Designing a nanobody against a DUF4397 domain-containing protein

How does a binder grip a surface built mostly from beta strands? This site on a DUF4397 domain-containing protein mixes greasy and aromatic side chains with small residues, polar groups and a lysine. A nanobody must cover the nonpolar parts while finding partners for the polar groups that it takes out of water. All structures and binding effects here are computed, and none of these nanobodies has been made or assayed.

Target sequence: MKSVKASLFIGLMLFFFASCNKPDSGASEPYPKQVNITYRVSSTMTNSLGLITYDNETGGQSSVSNPALPYSKTITKTVDKYDIITLGYFVNPAQTVKLEIVVDNQVVKSQVYTVPNAAMSYTFQ

Starting nanobody: QVQLVETGGGLVQAGGSLRLSCAASGNISGIFFMGWFRQAPGKQRELVAAISRGRNTYYADSVKGRFTISRDNTKGSVYLQMNSLKPEDTAVYYCAANVVPGDSDSTTYWGRGTQVTVSS

Modelled complex:
């Protein structure tokens, strides 16, 4: 009696076909890539005195004072792997605030806060 | 973690000036924005002024034109120049820093506060 080894497993990597000349960039594009980033801020209260700050498309920060809520801002930015983008707020008075970061129509980070100020970041993977 | 230490409070006559300083220590590289809050006895703590890492500023209406916030991003320090002080500005002033480490949620750190008393 002898053990017969059947073997072999190595899954062949299925190959996909890259499209050329696509008008949009998908989430699967290699870095560096151009993405649309949407920053969203909403609250349990209507307009309140405060500040929204976010990382902009040129590598700096932009802010808006006393914005109407809900607030939404879309930018187009070229990003590299491990780039970080940040969205933050101050409100007065303290209230329940939701922050969202959306990348190419996918919510990549969403948090709810009850403090008068907070920020969150997302790192491109 | 971050520790905040306020200095510069005290007693001043109405119309006078004070400069508050807030020194941050610890892991300050993640500080996204900083601000000053104040709390008078029996009142809610209220935002007075805020400044982002990019030096964009916010002021409460009650202090606009009289107070100026600034920061030194290298030191993680924030300052509040308070001019034309009024008795209504009497409060404990707290420094706050919002810290956002990497791909994580922010934490707000608070100082212990410094008393500002404006006498008429």

Numbering runs sequentially along each chain, without an antibody scheme. Residues belong to the nanobody unless marked as the target's. The starting design is the running best until a mutant scores above it.

1. Q: What does T108Y, a larger aromatic side chain in CDR3, do? A: Predicted binding is essentially unchanged, so T108 stays. The threonine's hydrogen bond to target N117 gives way to tyrosine contact with target V115. Elsewhere, W110 meets target P116 and N98 meets target A119, while N56 loses its hydrogen bond to target S63. Gains and losses may cancel.

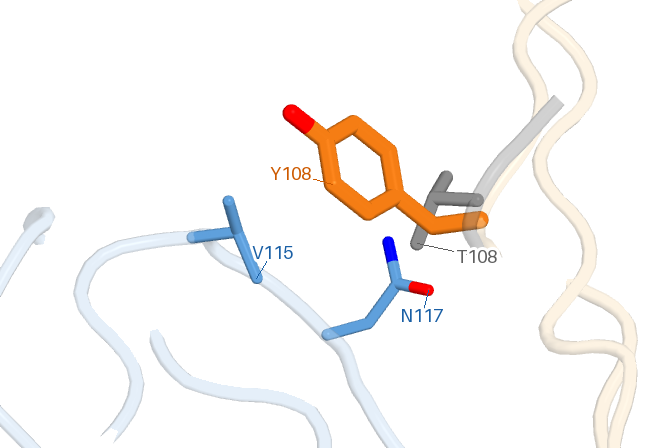
T108Y is shown with target V115 and N117, with the old side chain gray, the new one orange and target residues blue. In every panel, a dashed line is a polar contact in that particular model; the discussion ignores those that don't recur across predictions.

2. Q: How does S52L in CDR2 fare? A: It is predicted to be tolerated, but is not kept. Serine hydrogen-bonds to target Q61, whereas leucine rests against target T53 and Q61. That nonpolar contact may offset both the missing bond and the contacts lost between N56 and target S63 and between F33 and target G88.

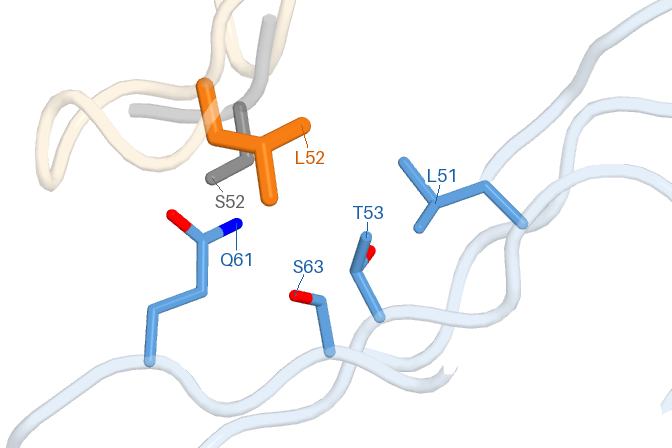
S52L is shown with target L51, T53, Q61 and S63.

3. Q: What if CDR2 takes A50G+S52R+Y58F? A: The mutant scores far below the running best. Originally A50 touches target F90, S52 bonds to target Q61, and Y58 lies over target L49, G50 and L51. The mutant cannot be placed reliably, so its contacts are unknown. Arginine may crowd the interface, but no mutation can be singled out.

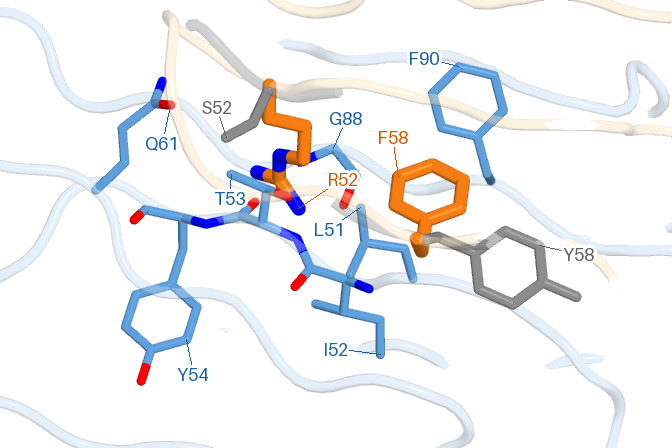
S52R and Y58F are overlaid on the earlier design's pose, near target L51, T53, Q61 and F90.

4. Q: What follows from N98Y in CDR3? A: It is predicted to weaken binding. Asparagine sits against target A118 and hydrogen-bonds to the backbone of target A119. With tyrosine, no dependable bound arrangement emerges. Perhaps the ring is too large for a spot where a short amide reaches the target's main chain.

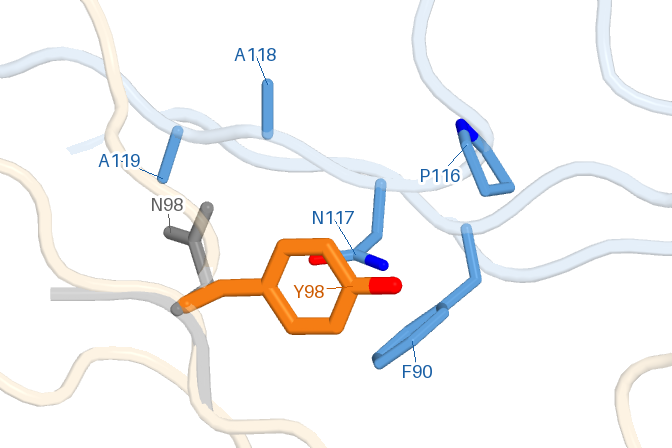
N98Y is overlaid on the earlier design's pose, near target F90, N117, A118 and A119.

5. Q: How does Y58R, bringing a charge into CDR2, compare? A: Predicted binding is sharply reduced, and the binding mode becomes uncertain. Tyrosine covers the nonpolar stretch of target L49, G50 and L51. A flexible, charged side chain is probably a poor substitute for a flat ring there.

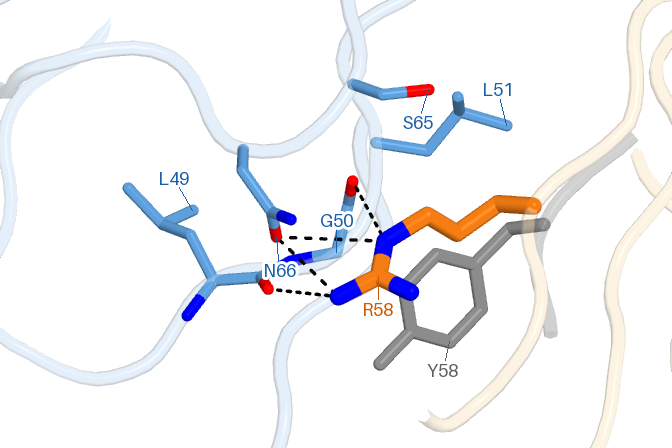
Y58R is shown with target L49, G50, L51, S65 and N66.

6. Q: And Y58F at the same position? A: Predicted binding is about unchanged, and Y58 stays. Phenylalanine still covers target G50 and L51, though it no longer reaches target L49. Read alongside the arginine result, this suggests that the ring matters more than its hydroxyl.

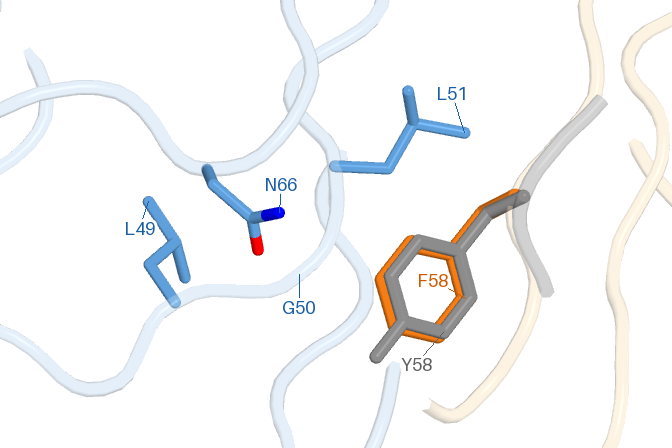
Y58F is shown with target L49, G50, L51 and N66.

7. Q: What does T57V, swapping a hydroxyl for a methyl in CDR2, do? A: It scores level with the running best and is not adopted. Threonine only grazes target L51 and S65. Valine hydrogen-bonds to target S65 through its backbone, but neighboring N56 loses its bond to target S63, plausibly an even trade.

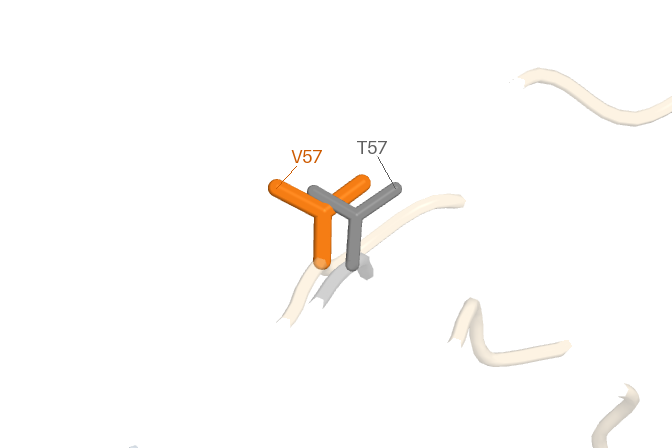
T57V is shown with no target residue near enough to draw.

8. Q: What comes of adding a methyl in CDR3 with S106T? A: It is predicted to be tolerated, leaving the running best in place. Threonine preserves serine's hydrogen bonds to the backbone of target A119 and adds contact with target A118. Meanwhile D103 loses its salt bridge to target K109, and D105 leaves target Q111. The retained backbone pairing may be what counts most here.

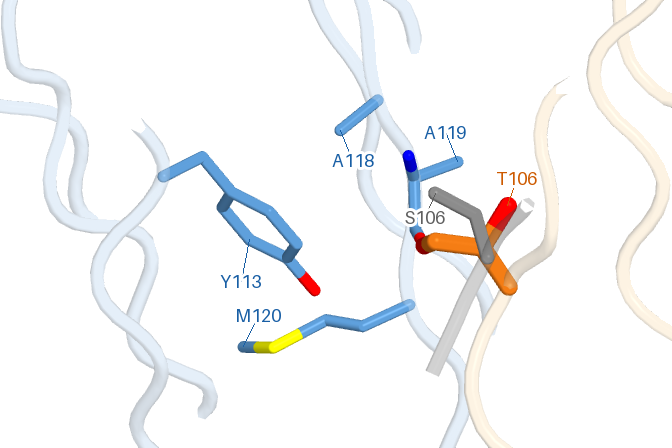
S106T is shown with target Y113, A118, A119 and M120.

9. Q: How does F32N+P101L+D103L, spanning CDR1 and CDR3, fare? A: It is predicted to diminish binding. F32 lies against target T53, Q61, T86 and A119, D103 pairs with target K109, and P101 has no stable partner. The mutant's placement is unresolved. Losing the broad ring or the charge could be responsible, but their effects cannot be separated.

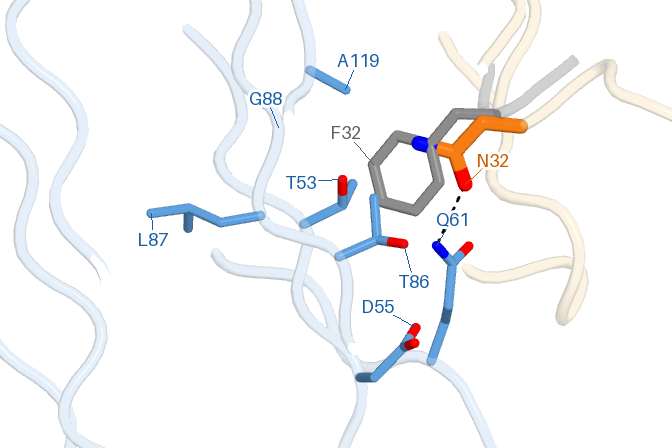
F32N is shown with target T53, Q61, T86 and A119.

10. Q: What happens when D105T removes a CDR3 charge? A: Predicted binding is effectively unchanged, so D105 remains. Aspartate's contact with target Q111 is replaced by threonine's with target Y113, and N56 loses its bond to target S63. In this design, position 105 does not appear to need its charge.

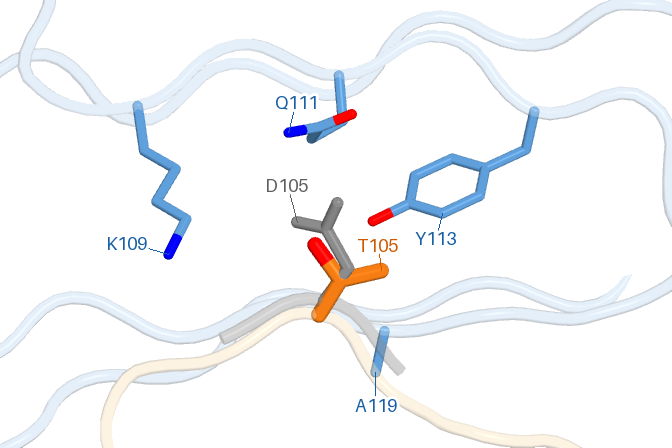
D105T is shown with target K109, Q111, Y113 and A119.

11. Q: What about F32Q+M34D+S52Q in CDR1 and CDR2? A: The combination is predicted to be damaging, and yields no trustworthy complex. It removes the F32 ring, lengthens the residue that bonds to target Q61, and puts a charge where M34 only brushes target F90. Position 34 usually faces a nanobody's core, so aspartate might also disturb the fold. Any of these could contribute.

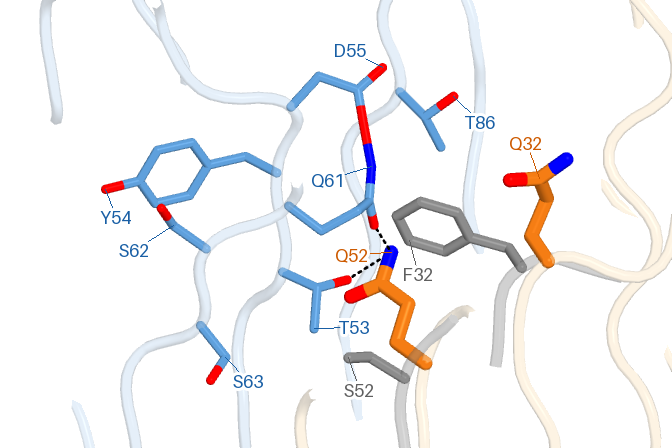
S52Q and F32Q are shown with target T53, Q61, S63 and T86.

12. Q: Where does N98W+D103L+D105Y, all in CDR3, land? A: It scores far below the running best. Small polar residues that meet target A118, A119, K109 and Q111 become bulkier and greasier, and the new contacts cannot be assigned. Crowding at position 98 would agree with N98Y, though both acidic side chains are gone too.

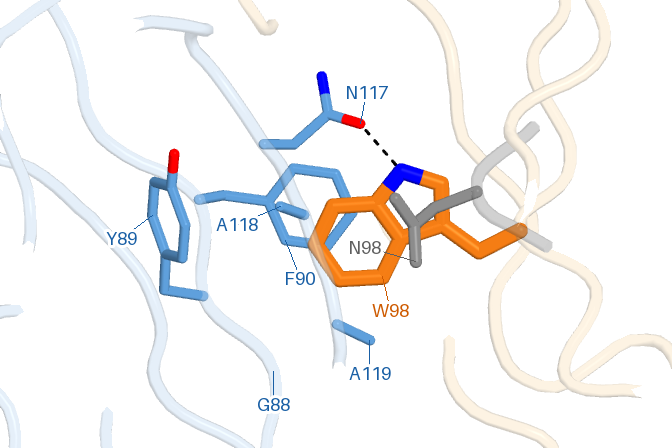
N98W is shown with target F90, N117, A118 and A119.

13. Q: What does R53S+P101R+D103T do across CDR2 and CDR3? A: It is predicted to strengthen binding and becomes the running best, carrying all three mutations forward. R53 bonds to target Q61 through its backbone, whereas serine brings its side chain to that partner. T103 exchanges the salt bridge with target K109 for a backbone hydrogen bond and stays against target T123. Position 101 has no lasting contact before or after, while N98 gains a bond to target N117. Better hydrogen bonding may explain the gain, but the credit belongs to the set.

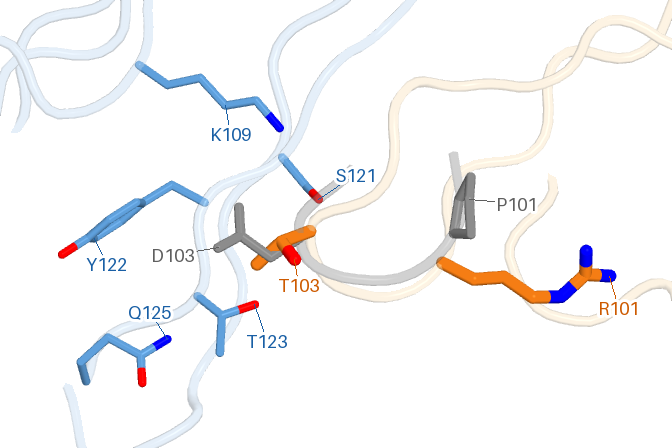
D103T and P101R are shown with target K109, S121, T123 and Q125.

14. Q: How does F33M in CDR1 compare? A: It is predicted to boost binding greatly and joins the running best. Phenylalanine touches target G88, Y89, F90 and N117. Methionine gives up target N117, keeps the others and reaches target L51 and T53. L47 also gains target V91 and A50 gains target L51, although T103 leaves target T123 and T108 loses a bond to target N117. The flexible nonpolar chain probably fits across the strands better than a rigid ring.

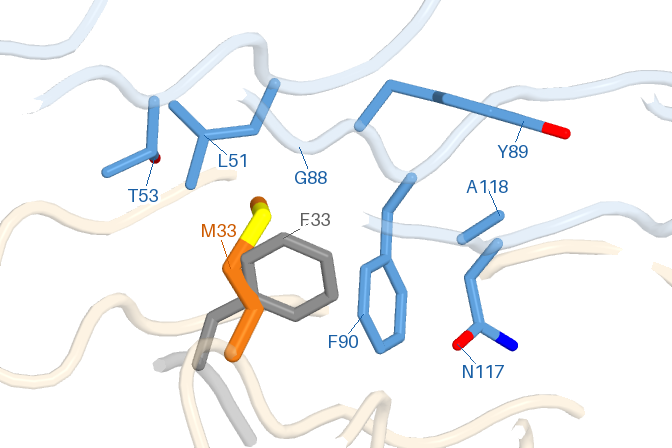
F33M is shown with target L51, T53, G88, Y89, F90 and N117.

15. Q: And M33Q, a polar side chain of similar length? A: Predicted binding is reduced, so methionine stays. Glutamine retains most of the contacts and adds hydrogen bonds to target T53 and the backbone of target Y89. However, it loses target L51, while L47 leaves target V91 and A96 leaves target F90. The new bonds may not repay the cost of taking an amide out of water.

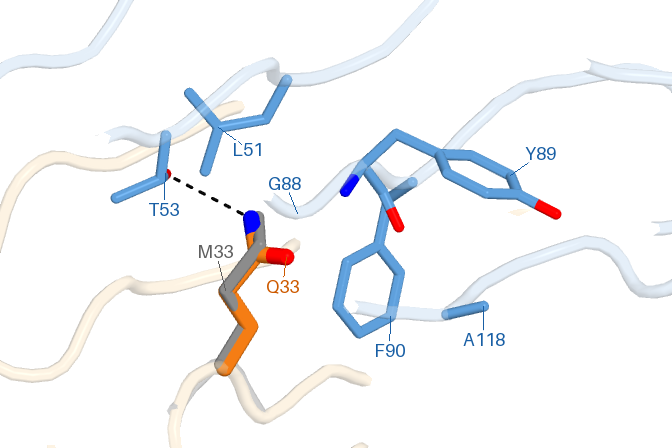
M33Q is shown with target L51, T53, G88, Y89 and F90.

16. Q: What results from M33L+T103V+S106G in CDR1 and CDR3? A: The mutant scores below the running best. Leucine keeps target T53, G88, Y89 and F90, but both it and A50 lose target L51. V103 and G106 merely skim target K109 and A119, respectively, without the former hydrogen bonds, and D105 loses its bond to target Q111. Shorter reach at position 33, a looser CDR3 or both may be the cause.

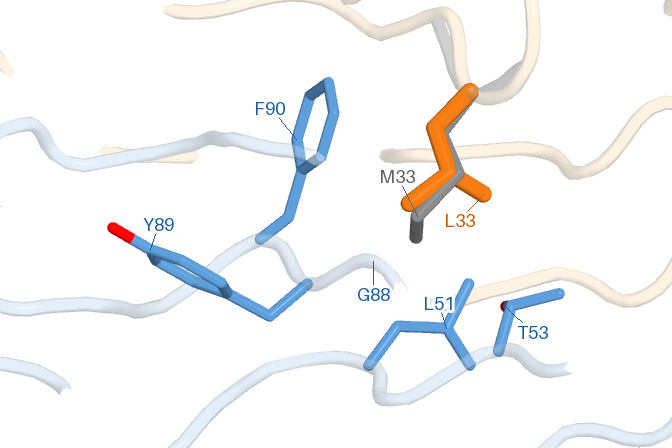
M33L is shown with target L51, T53, G88, Y89 and F90.

17. Q: How does S53W+N98R+G102R in CDR2 and CDR3 fare? A: It is predicted to be severely damaging. In the running best, S53 bonds to target Q61, N98 to target N117 and A118, and the G102 backbone to target S121. Large side chains may obstruct these close approaches, but with no credible complex the cause remains open.

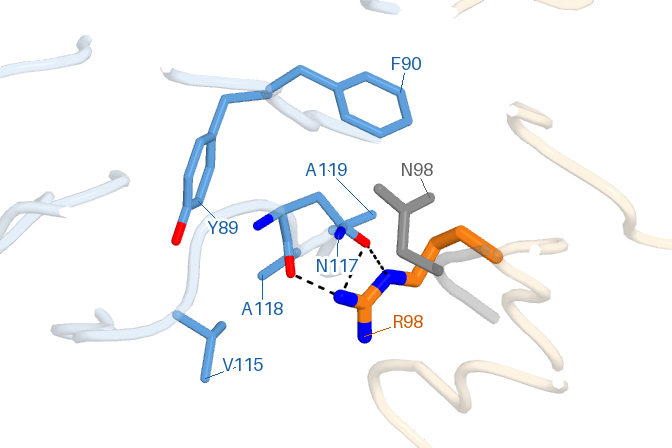
N98R is shown with target F90, N117, A118 and A119.

18. Q: What about G35M+N56T+D105W, with a mutation in each CDR? A: It is predicted to weaken binding greatly. G35 lies just within reach of target F90, N56 bonds to target S63, and D105 now pairs with target K109 and bonds to target Q111. The mutant has no settled orientation from which to read contacts. Added bulk and lost polar partners are both possible explanations.

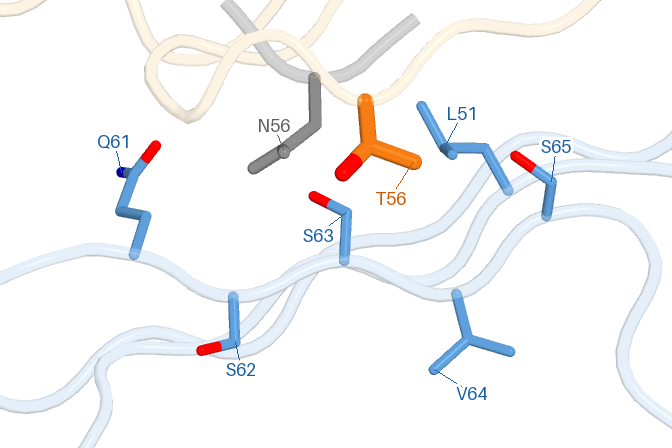
N56T is shown with target L51, Q61, S63 and S65.

The overall best design is the start with F33M+R53S+P101R+D103T. Its predicted binding is greatly improved over the start, and its interface is modelled with confidence.

Final sequence: QVQLVETGGGLVQAGGSLRLSCAASGNISGIFMMGWFRQAPGKQRELVAAISSGRNTYYADSVKGRFTISRDNTKGSVYLQMNSLKPEDTAVYYCAANVVRGTSDSTTYWGRGTQVTVSS

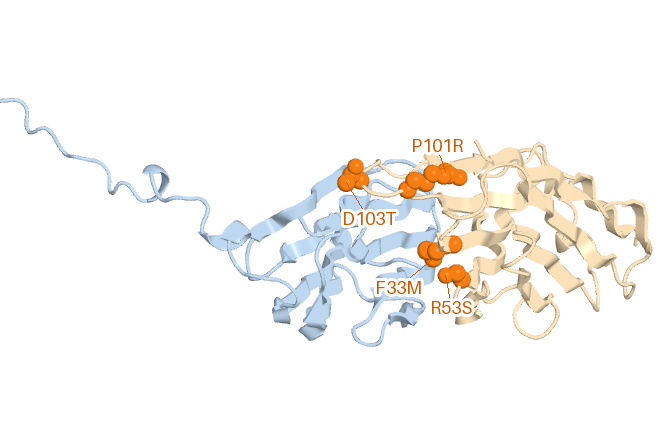
The whole final complex is shown with the target pale blue, the nanobody pale orange and the side chains that differ from the start as orange spheres.

So what does this target want from a binder? The predictions favor nonpolar cover over target L51, T53 and G88 through F90. Methionine at position 33 is the clearest preference, scoring above both phenylalanine and glutamine. Position 58 appears to need a ring, either tyrosine or phenylalanine. F32 covers target T53 and T86, while F37, L47, A50 and A96 surround target F90, though none of these is varied alone.

Around that center, the predictions favor compact residues that hydrogen-bond through side chain or backbone. In CDR2, S53 and G54 engage target Q61. In CDR3, N98, G102 and S106 follow the target strand from N117 to S121, while T103 and D105 meet target K109. Positions 52, 57, 105, 106 and 108 each accept a substitution in the starting design without predicted gain.

The predictions argue against a bulky ring at position 98, arginine at 58 and a polar amide at 33. Less certainly, because the evidence comes from combined mutations, they discourage making position 32 polar, putting glycine at 106, or enlarging several small interface residues at once.